Client: Which surface does my binder cover? The target is general odorant-binding protein 99b-like, from Culicinae: MLRTIKFLTLLWFFGTAFDIPVEAGEILNHLINSCSQGLAVTEELAERYRRIDFPDDPTTKCVLRCMALTLGVYDDKNGIHMGNTWLMFRGERTSPADEKEFAEQHYRCIERNLNRVARRDYCGRVYGTYLCYREEFQALVHKMRRLSGLV
My starting 69-residue minibinder is: MSREELKELEELLRSLGFMRDNLRDFLKEFEEASPGSPAPSGFGKALEKLLESIERLYDAIKRAIEEAQ

Co-folded model of the target and the binder:
């Protein structure tokens, strides 16, 4: 038993000197860390964000605004970039009919969610928009995590 | 590698390429808005690490797809 434990420790050291794949968790973590700067993000909130859980609170809404800006799917002047959300989330879909259906579904959801959000409440408007894309975002993150283990 | 896995890698490569290109543009705009300022070192550095992570995964997936040909 003692020899086995020491041997596994040595294998850990030499085994980790090999090619280390890039983790999808690093991508989400870096995005969260970048956008949490200058905001009152507690460790509890950061842990929730790493689980793709973004609660309805003022800090989280502004973190999401920064994330959407950083990913190029939003800006304050024009709001959500519908074409860019398609390019990010389309997966294997390529037809113009699929793109149109995607845009119409999300536009209707956004319209409903932003009906009672003040025009200057940029963080609140991004949050309402995020709720319409939550499933797509979760699927993309899970895909990154799953497939990064293959490479 | 299964045919289904290869197809999924190709899909992910497209999303990552899009994120990479957008982040490059955002960093360029960010640097233009605050030229030479030490204040962006924390945020800008964090974004540079994000870009590096995206590029590493992109390149790894691209290589895996090419090797499967």
């Amino acid at each position: 038993m003692l020899r086995t434990i020491k041997f596994l420790t040595l294998l850990w050291f030499f085994g980790t000197a090999f090619d280390i794949p890039v983790e999808a968790g690093e991508i989400l973590n870096h995005l969260i860390n970048s956008c949490s700067q200058g905001l009152a993000v507690t460790e509890e909130l950061a842990e929730r964000y790493r689980r793709i859980d973004f609660p309805d609170d003022p800090t989280t809404k502004c973190v999401l605004r920064c994330m959407a800006l950083t990913l190029g799917v939003y800006d304050d002047k024009n709001g959500i970039h519908m074409g860019n959300t398609w390019l990010m989330f389309r997966g294997e879909r390529t037809s113009p009919a699929d793109e149109k259906e995607f845009a119409e579904q999300h536009y209707r959801c956004i319209e409903r969610n932003l009906n009672r959000v003040a025009r200057r409440d940029y963080c609140g408007r991004v949050y309402g928009t995020y709720l319409c894309y939550r499933e797509e975002f979760q699927a993309l993150v899970h895909k990154m995590r799953r497939l990064s283990g293959l490479v | 590698m299964s045919r289904e896995e290869l197809k999924e890698l190709e899909e992910l490569l497209r999303s990552l390429g899009f994120m990479r290109d957008n982040l490059r543009d955002f960093l360029k705009e960010f640097e233009e808005a605050s030229p030479g300022s030490p204040a962006p070192s924390g945020f800008g550095k964090a974004l540079e690490k994000l870009l590096e992570s995206i590029e590493r995964l992109y390149d790894a997936i691209k290589r895996a797809i090419e090797e499967a040909q």

Consultant: Its two helices cover a mostly helical, hydrophobic patch with polar and charged edges. The structures and binding outcomes here are all computer predictions, with nothing measured. Mutations always refer to the binder.

Client: Would I regret ordering glutamate 8 to leucine, glutamate 11 to lysine and serine 53 to alanine?

Consultant: Probably; predicted binding gets far worse. The variant has no reliable placement. In the start, helix 1's Glu8 and Glu11 pair with target Arg146 and Lys143, so removing one charge and reversing the other may be responsible.

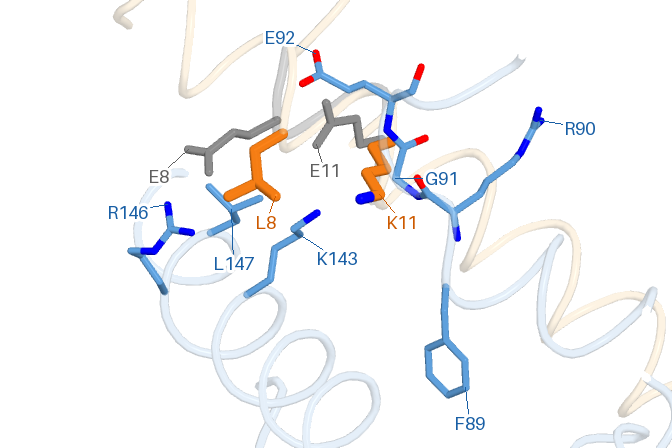
Glutamate 11 to lysine and glutamate 8 to leucine, overlaid on the earlier pose near target Lys143 and Arg146, with old side chains gray, new orange and target blue. Throughout, dashed lines are the polar contacts of just the one model drawn; the text goes by what most predictions agree on, which may be fewer bonds.

Client: Do glycine 42 to serine, phenylalanine 43 to leucine, isoleucine 54 to lysine and arginine 56 to phenylalanine destabilize the association?

Consultant: Yes, the modelled association is far less stable, with no convincing docking. Helix 2's Ile54 originally rests against target Ile27, where lysine could bury a charge. Binder Phe43's fit against target Ser34 and Cys66 may suffer too.

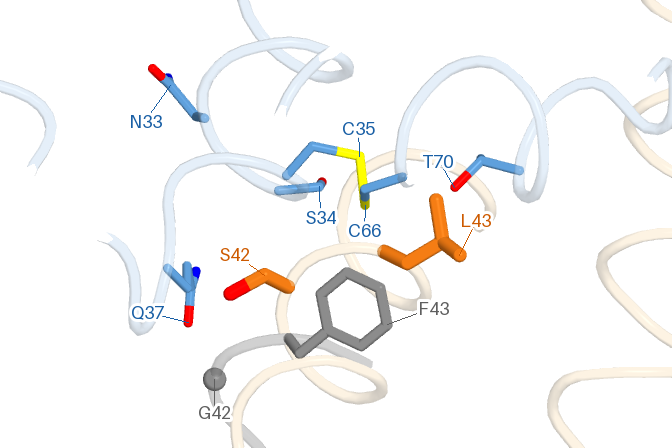
Phenylalanine 43 to leucine and glycine 42 to serine, overlaid on the earlier pose near target Ser34, Gln37 and Cys66.

Client: True or false: arginine 14 to histidine, alanine 46 to glutamate and serine 53 to alanine would outperform the start.

Consultant: True, this variant is predicted to bind better and becomes the current lead. Binder His14 hydrogen-bonds to target Arg90 and Leu87's backbone, plausibly relieving repulsion between arginines. Binder Glu46 takes over Ser53's hydrogen bond to target His30. The credit cannot be divided.

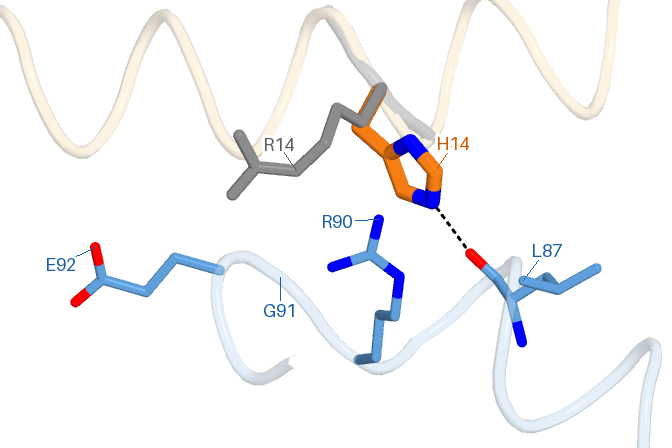
Arginine 14 to histidine, near target Leu87 and Arg90.

Client: Are leucine 9 to tryptophan, phenylalanine 18 to serine, methionine 19 to isoleucine and isoleucine 61 to tyrosine tolerated?

Consultant: No, much predicted affinity is lost. Midway along helix 1, Phe18 spans target Asn84, Leu87 and Met88, while serine reaches only Leu87. That lost hydrophobic cover is a likely cause, as binder Trp9 and Ile19 keep their predecessors' partners.

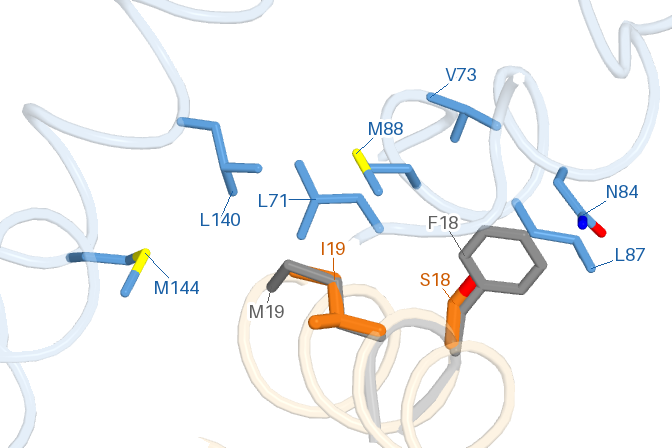
Phenylalanine 18 to serine and methionine 19 to isoleucine, near target Leu71, Leu87 and Met88.

Client: Would I regret glutamate 5 to lysine, glutamate 8 to alanine, phenylalanine 18 to leucine and arginine 56 to isoleucine?

Consultant: Probably; computed binding gets worse. Binder positions 8 and 56 give up salt bridges to target Arg146 and Glu26, and the smaller residue at 18 misses target Asn84. Both charge pairing and packing may contribute.

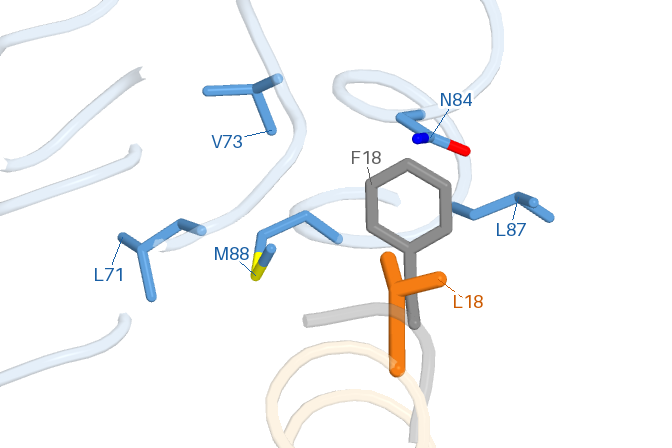
Phenylalanine 18 to leucine, near target Asn84, Leu87 and Met88.

Client: Do leucine 50 to isoleucine, arginine 56 to lysine and leucine 57 to alanine make the complex less stable?

Consultant: Yes, far less stable in the prediction. Both helix 2 leucines lie against target Ile27, and neither replacement does, which probably loosens the hydrophobic center. The salt bridge to target Glu26 and binder His14's hydrogen bonds also disappear.

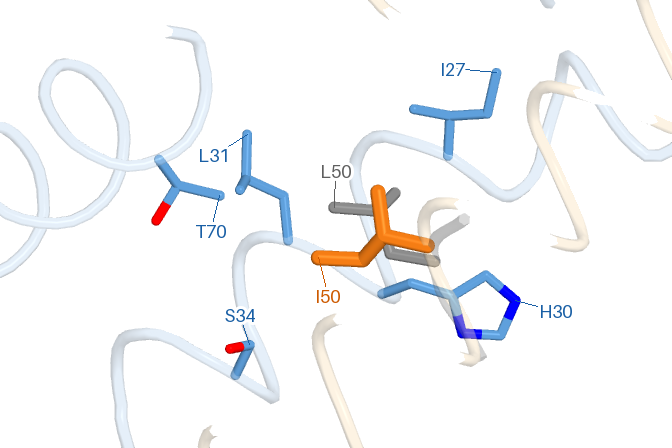
Leucine 50 to isoleucine, near target Ile27, His30 and Leu31.

Client: True or false: glutamate 11 to leucine, phenylalanine 26 to methionine, arginine 56 to alanine and alanine 64 to proline would beat the current lead.

Consultant: False, expected binding falls far short. Binder positions 11 and 56 lose their salt bridges to target Lys143 and Glu26, and position 26 lets go of target Leu69. Proline might also disturb helix 2.

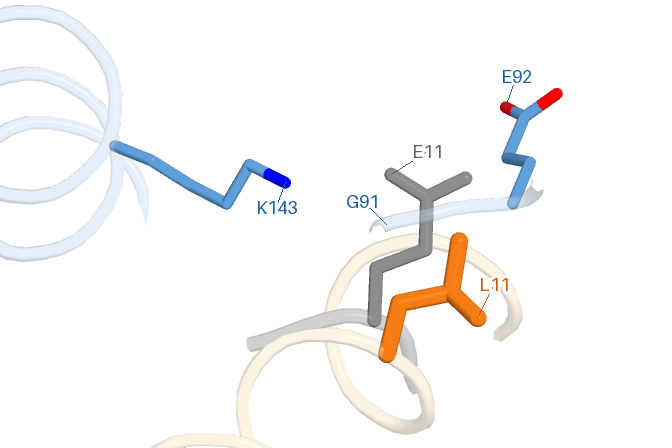
Glutamate 11 to leucine, near target Gly91, Glu92 and Lys143.

Client: Does affinity survive leucine 9 to isoleucine, glutamate 11 to aspartate, methionine 19 to glutamate and arginine 56 to leucine?

Consultant: No, predicted affinity drops sharply, leaving no trustworthy pose. Binder Met19 normally nestles against target Leu71 and Met88. A carboxylate there would presumably shed water without finding a compensating partner.

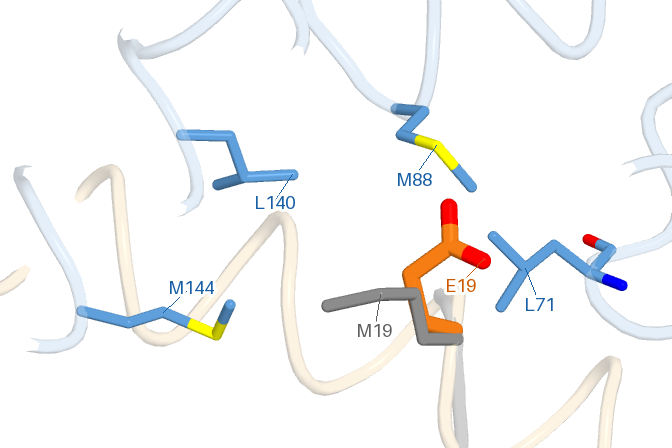
Methionine 19 to glutamate, overlaid on the earlier pose near target Leu71 and Met88.

Client: Would I regret ordering histidine 14 to alanine, phenylalanine 18 to tyrosine, phenylalanine 43 to methionine and glutamate 46 to lysine?

Consultant: Not really; predicted binding is about unchanged, so the current lead stays. Hydrogen bonds to target Arg90 and His30 vanish. Perhaps in compensation, binder Tyr18 preserves the ring's packing and bonds to the backbone of target Leu71 and Gly72.

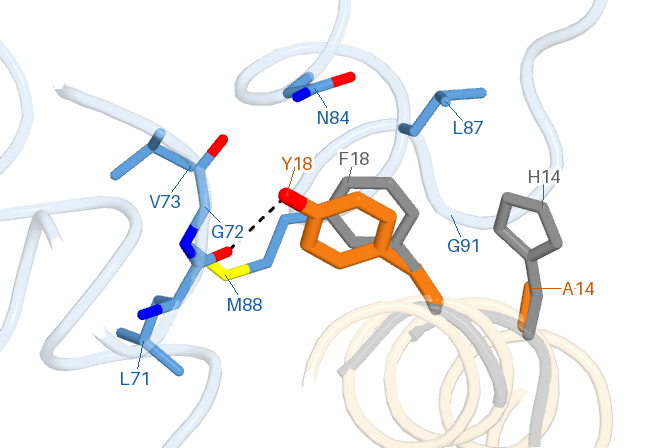
Phenylalanine 18 to tyrosine and histidine 14 to alanine, near target Leu71, Gly72 and Gly91.

Client: Do glutamate 11 to aspartate, leucine 12 to tyrosine and glutamate 46 to glutamine weaken the association?

Consultant: Yes, computed stability falls greatly, and the binder's placement becomes uncertain. Its Leu12 normally fits among target Lys143, Met144 and Leu147, a space that may be too tight for tyrosine's ring and hydroxyl.

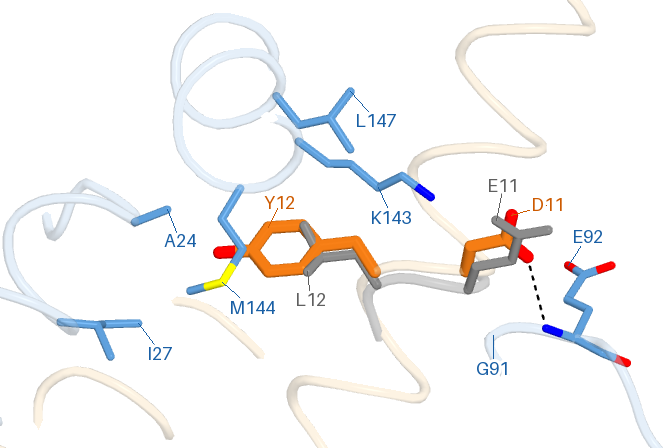
Glutamate 11 to aspartate and leucine 12 to tyrosine, near target Lys143, Met144 and Leu147.

Client: True or false: phenylalanine 26 to methionine, leucine 50 to isoleucine, alanine 53 to proline and arginine 56 to isoleucine would outperform the current lead.

Consultant: False, the two tie in predicted binding. Binder Ile50 leaves target Ile27, but the proline settles against it, possibly filling in. Losing the salt bridge to target Glu26 looks affordable, which points suspicion for the earlier losses toward binder Ala57, Leu11 and Pro64.

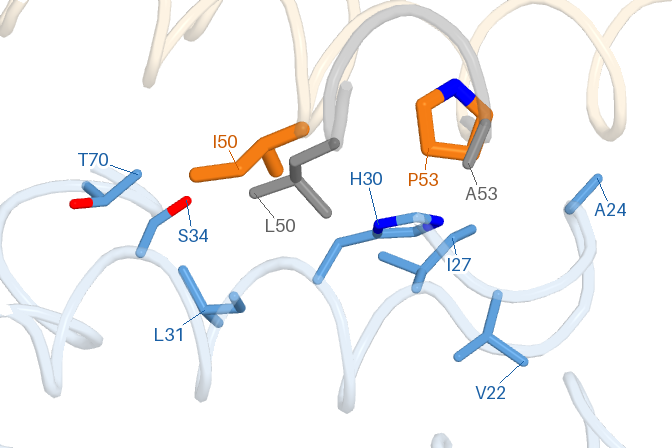
Leucine 50 to isoleucine and alanine 53 to proline, near target Ile27 and His30.

Client: Are glutamate 10 to lysine, leucine 13 to alanine, asparagine 22 to lysine and leucine 23 to valine tolerated?

Consultant: Yes, and predicted affinity even improves, making this the current lead. Binder Lys10 reaches target Glu92, plausibly a better charge match. Binder Lys22 loses a hydrogen bond but stays against target Leu71 and Gly72. Positions 13 and 23 make little or no contact, yet binder Ser15 and Leu16 now meet target Leu140 and Met144, suggesting helix 1 seats more closely.

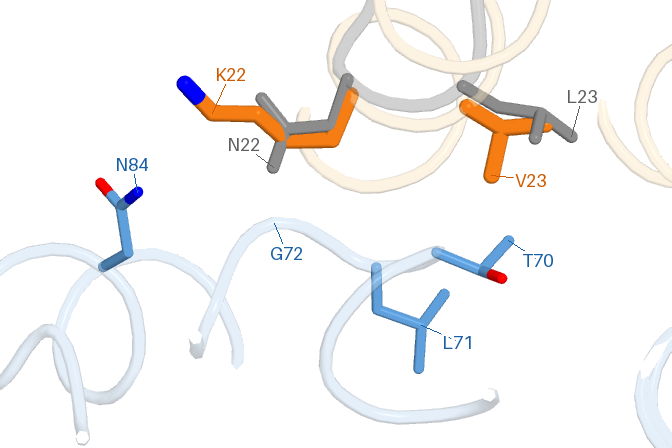
Asparagine 22 to lysine and leucine 23 to valine, near target Thr70, Leu71 and Gly72.

Client: Would I regret glutamate 8 to aspartate, glutamate 11 to aspartate and leucine 57 to phenylalanine?

Consultant: Not really; modelled binding holds level. The shorter acids retain salt bridges to target Arg146 and Lys143, making binder Tyr12 the likelier culprit earlier. Binder Phe57 adds contact with target Val22, Glu23 and Val151, without net benefit.

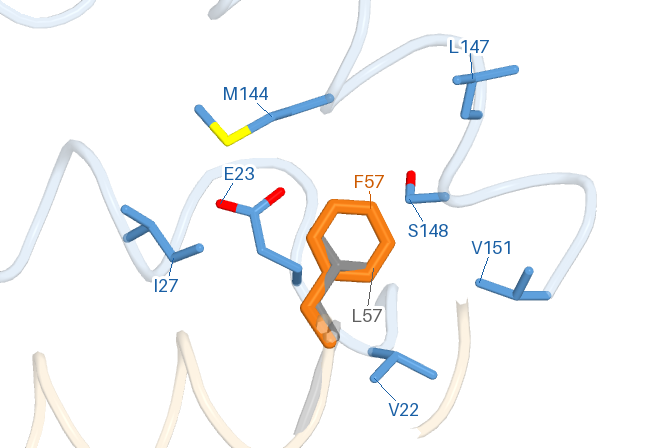
Leucine 57 to phenylalanine, near target Val22, Ile27 and Val151.

Client: Do glutamate 8 to aspartate, phenylalanine 30 to leucine and lysine 49 to glycine destabilize the complex?

Consultant: No, predicted stability is about the same. Binder Asp8 still pairs with target Arg146, and position 30 lies off the interface. Binder Gly49 only grazes target His30, so the lysine's packing there seems dispensable.

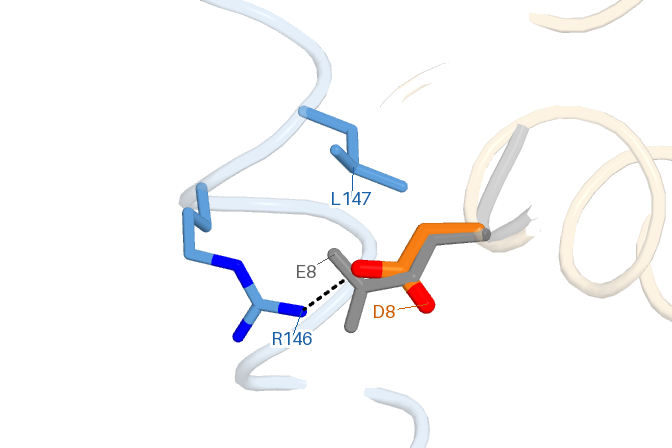
Glutamate 8 to aspartate, near target Arg146 and Leu147.

Client: True or false: phenylalanine 26 to histidine, glutamate 46 to serine and leucine 50 to phenylalanine would beat the current lead.

Consultant: False, it is expected to bind less well. Binder His26 trades packing against target Leu69 for backbone hydrogen bonds, and the serine bonds to target Gln37 instead of His30. Binder Phe50 reaches target Leu71, but its bulk may explain why binder Leu16 and Leu57 leave target Met144.

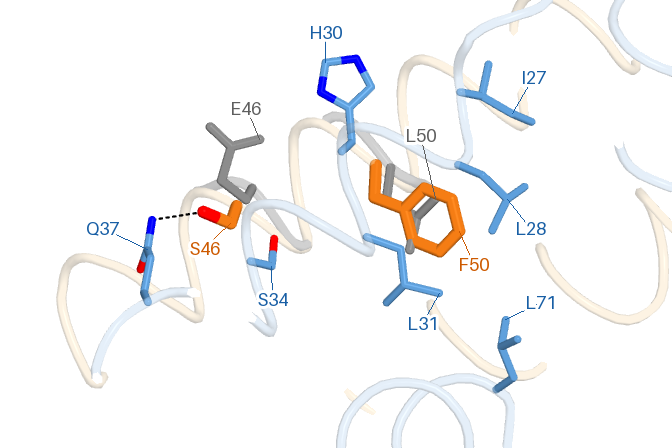
Leucine 50 to phenylalanine and glutamate 46 to serine, near target His30, Gln37 and Leu71.

Client: Can the binder take phenylalanine 18 to tyrosine, proline 40 to isoleucine and leucine 47 to phenylalanine without losing affinity?

Consultant: Yes, with computed affinity essentially unchanged. Binder Tyr18 again adds backbone hydrogen bonds while keeping its packing, and the loop's position 40 leaves target Gln37 and Gly38. Binder Phe47 gains target Ser34 as binder Phe43 loses it, perhaps an even exchange.

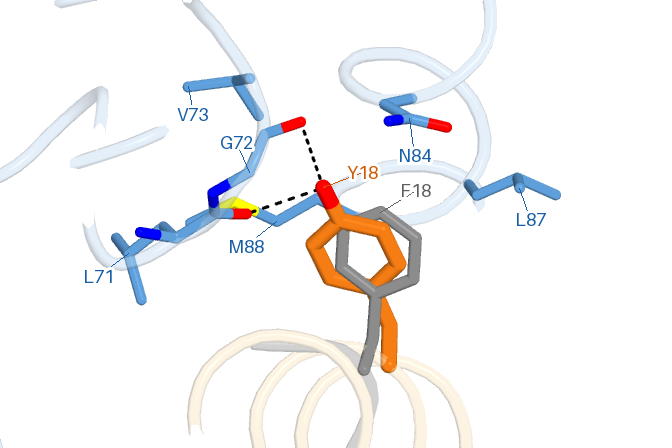
Phenylalanine 18 to tyrosine, near target Leu71, Gly72 and Met88.

Client: Would I regret ordering lysine 10 to arginine, phenylalanine 18 to isoleucine, methionine 19 to valine and alanine 53 to tyrosine?

Consultant: Probably; predicted binding weakens. Binder Ile18 misses target Val73, Asn84 and Met88, the arginine leaves target Glu92, and the tyrosine meets target Glu26 and His30 instead of Ile27. Shorter, branched side chains at 18 and 19 probably fill their patch poorly.

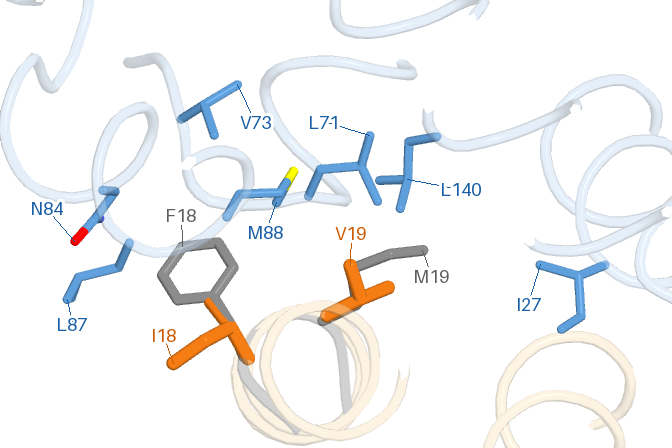
Phenylalanine 18 to isoleucine and methionine 19 to valine, near target Val73, Leu87 and Met88.

Client: Do histidine 14 to arginine, lysine 49 to alanine, alanine 53 to serine and leucine 57 to phenylalanine make the association less stable?

Consultant: No, modelled stability is similar. Binder Arg14 again faces the like charge of target Arg90. Broader packing by binder Phe57 and a salt bridge from binder Lys7 to target Glu92 may offset that.

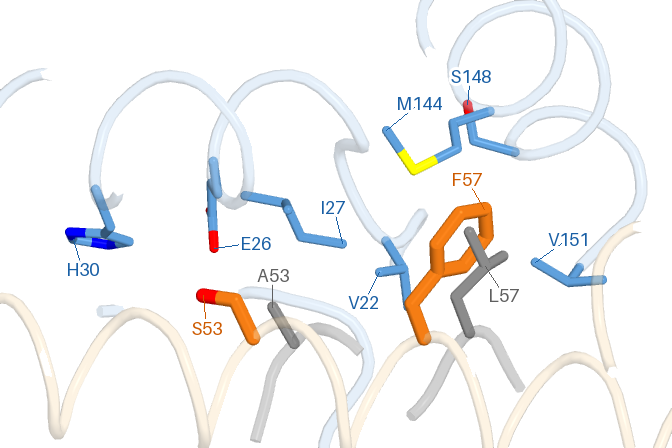
Leucine 57 to phenylalanine and alanine 53 to serine, near target Val22, Ile27 and Met144.

Client: True or false: glutamate 8 to aspartate, phenylalanine 18 to methionine, phenylalanine 26 to proline and arginine 56 to asparagine would outperform the current lead.

Consultant: False, it underperforms in predicted binding. The aspartate keeps its salt bridge, but binder Met18 loses target Val73. Binder Pro26 loses target Thr70 and may distort helix 1. Removing either ring could contribute.

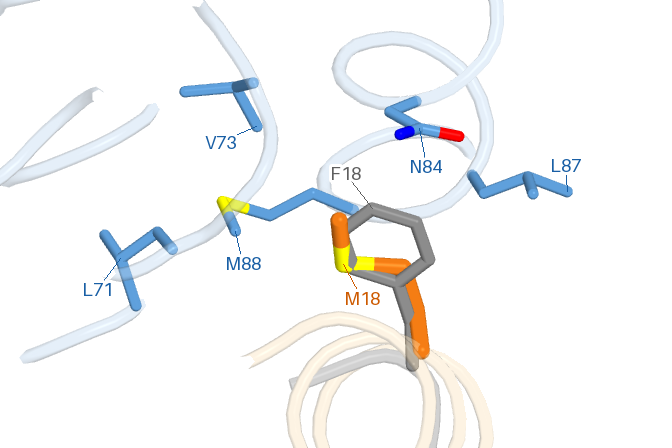
Phenylalanine 18 to methionine, near target Val73, Asn84 and Met88.

Client: Which design comes out best overall?

Consultant: The current lead, predicted to bind far better than the start, with a confidently modelled interface. It carries Lys10, Ala13, His14, Lys22, Val23, Glu46 and Ala53: MSREELKELKELAHSLGFMRDKVRDFLKEFEEASPGSPAPSGFGKELEKLLEAIERLYDAIKRAIEEAQ

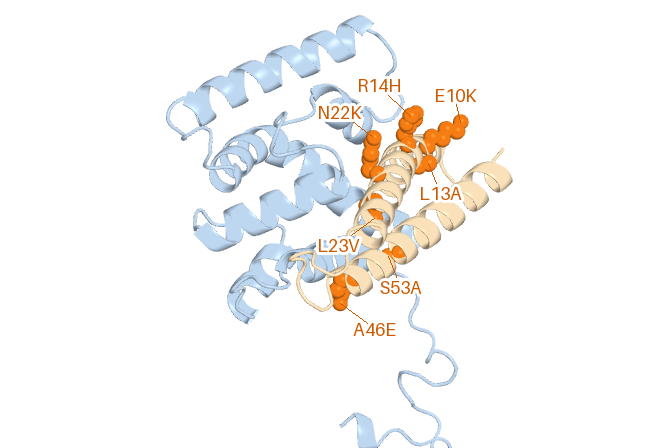
The final complex, with the target pale blue, the binder pale orange and side chains differing from the start as orange spheres.

Client: So what does this target want from a binder?

Consultant: The predictions favor a hydrophobic center edged with matching charges, though the grouped mutations make each assignment an inference. On helix 1, that means phenylalanine or tyrosine at 18 against target Leu87 and Met88, leucine at 12 and methionine at 19. Acids of either length at 8 and 11 suit target Arg146 and Lys143.

On helix 2, they favor nonpolar side chains at 50, 54 and 57 around target Ile27, with leucine or phenylalanine at 57. Binder Lys10, His14 and Glu46 suit the rim, although 14 and 46 appear replaceable, as do 49 and 56. The changes to avoid are charges at 19 or 54, bulky rings at 12 or 50, a small residue at 57, and loss of the ring at 18 or the acids at 8 and 11.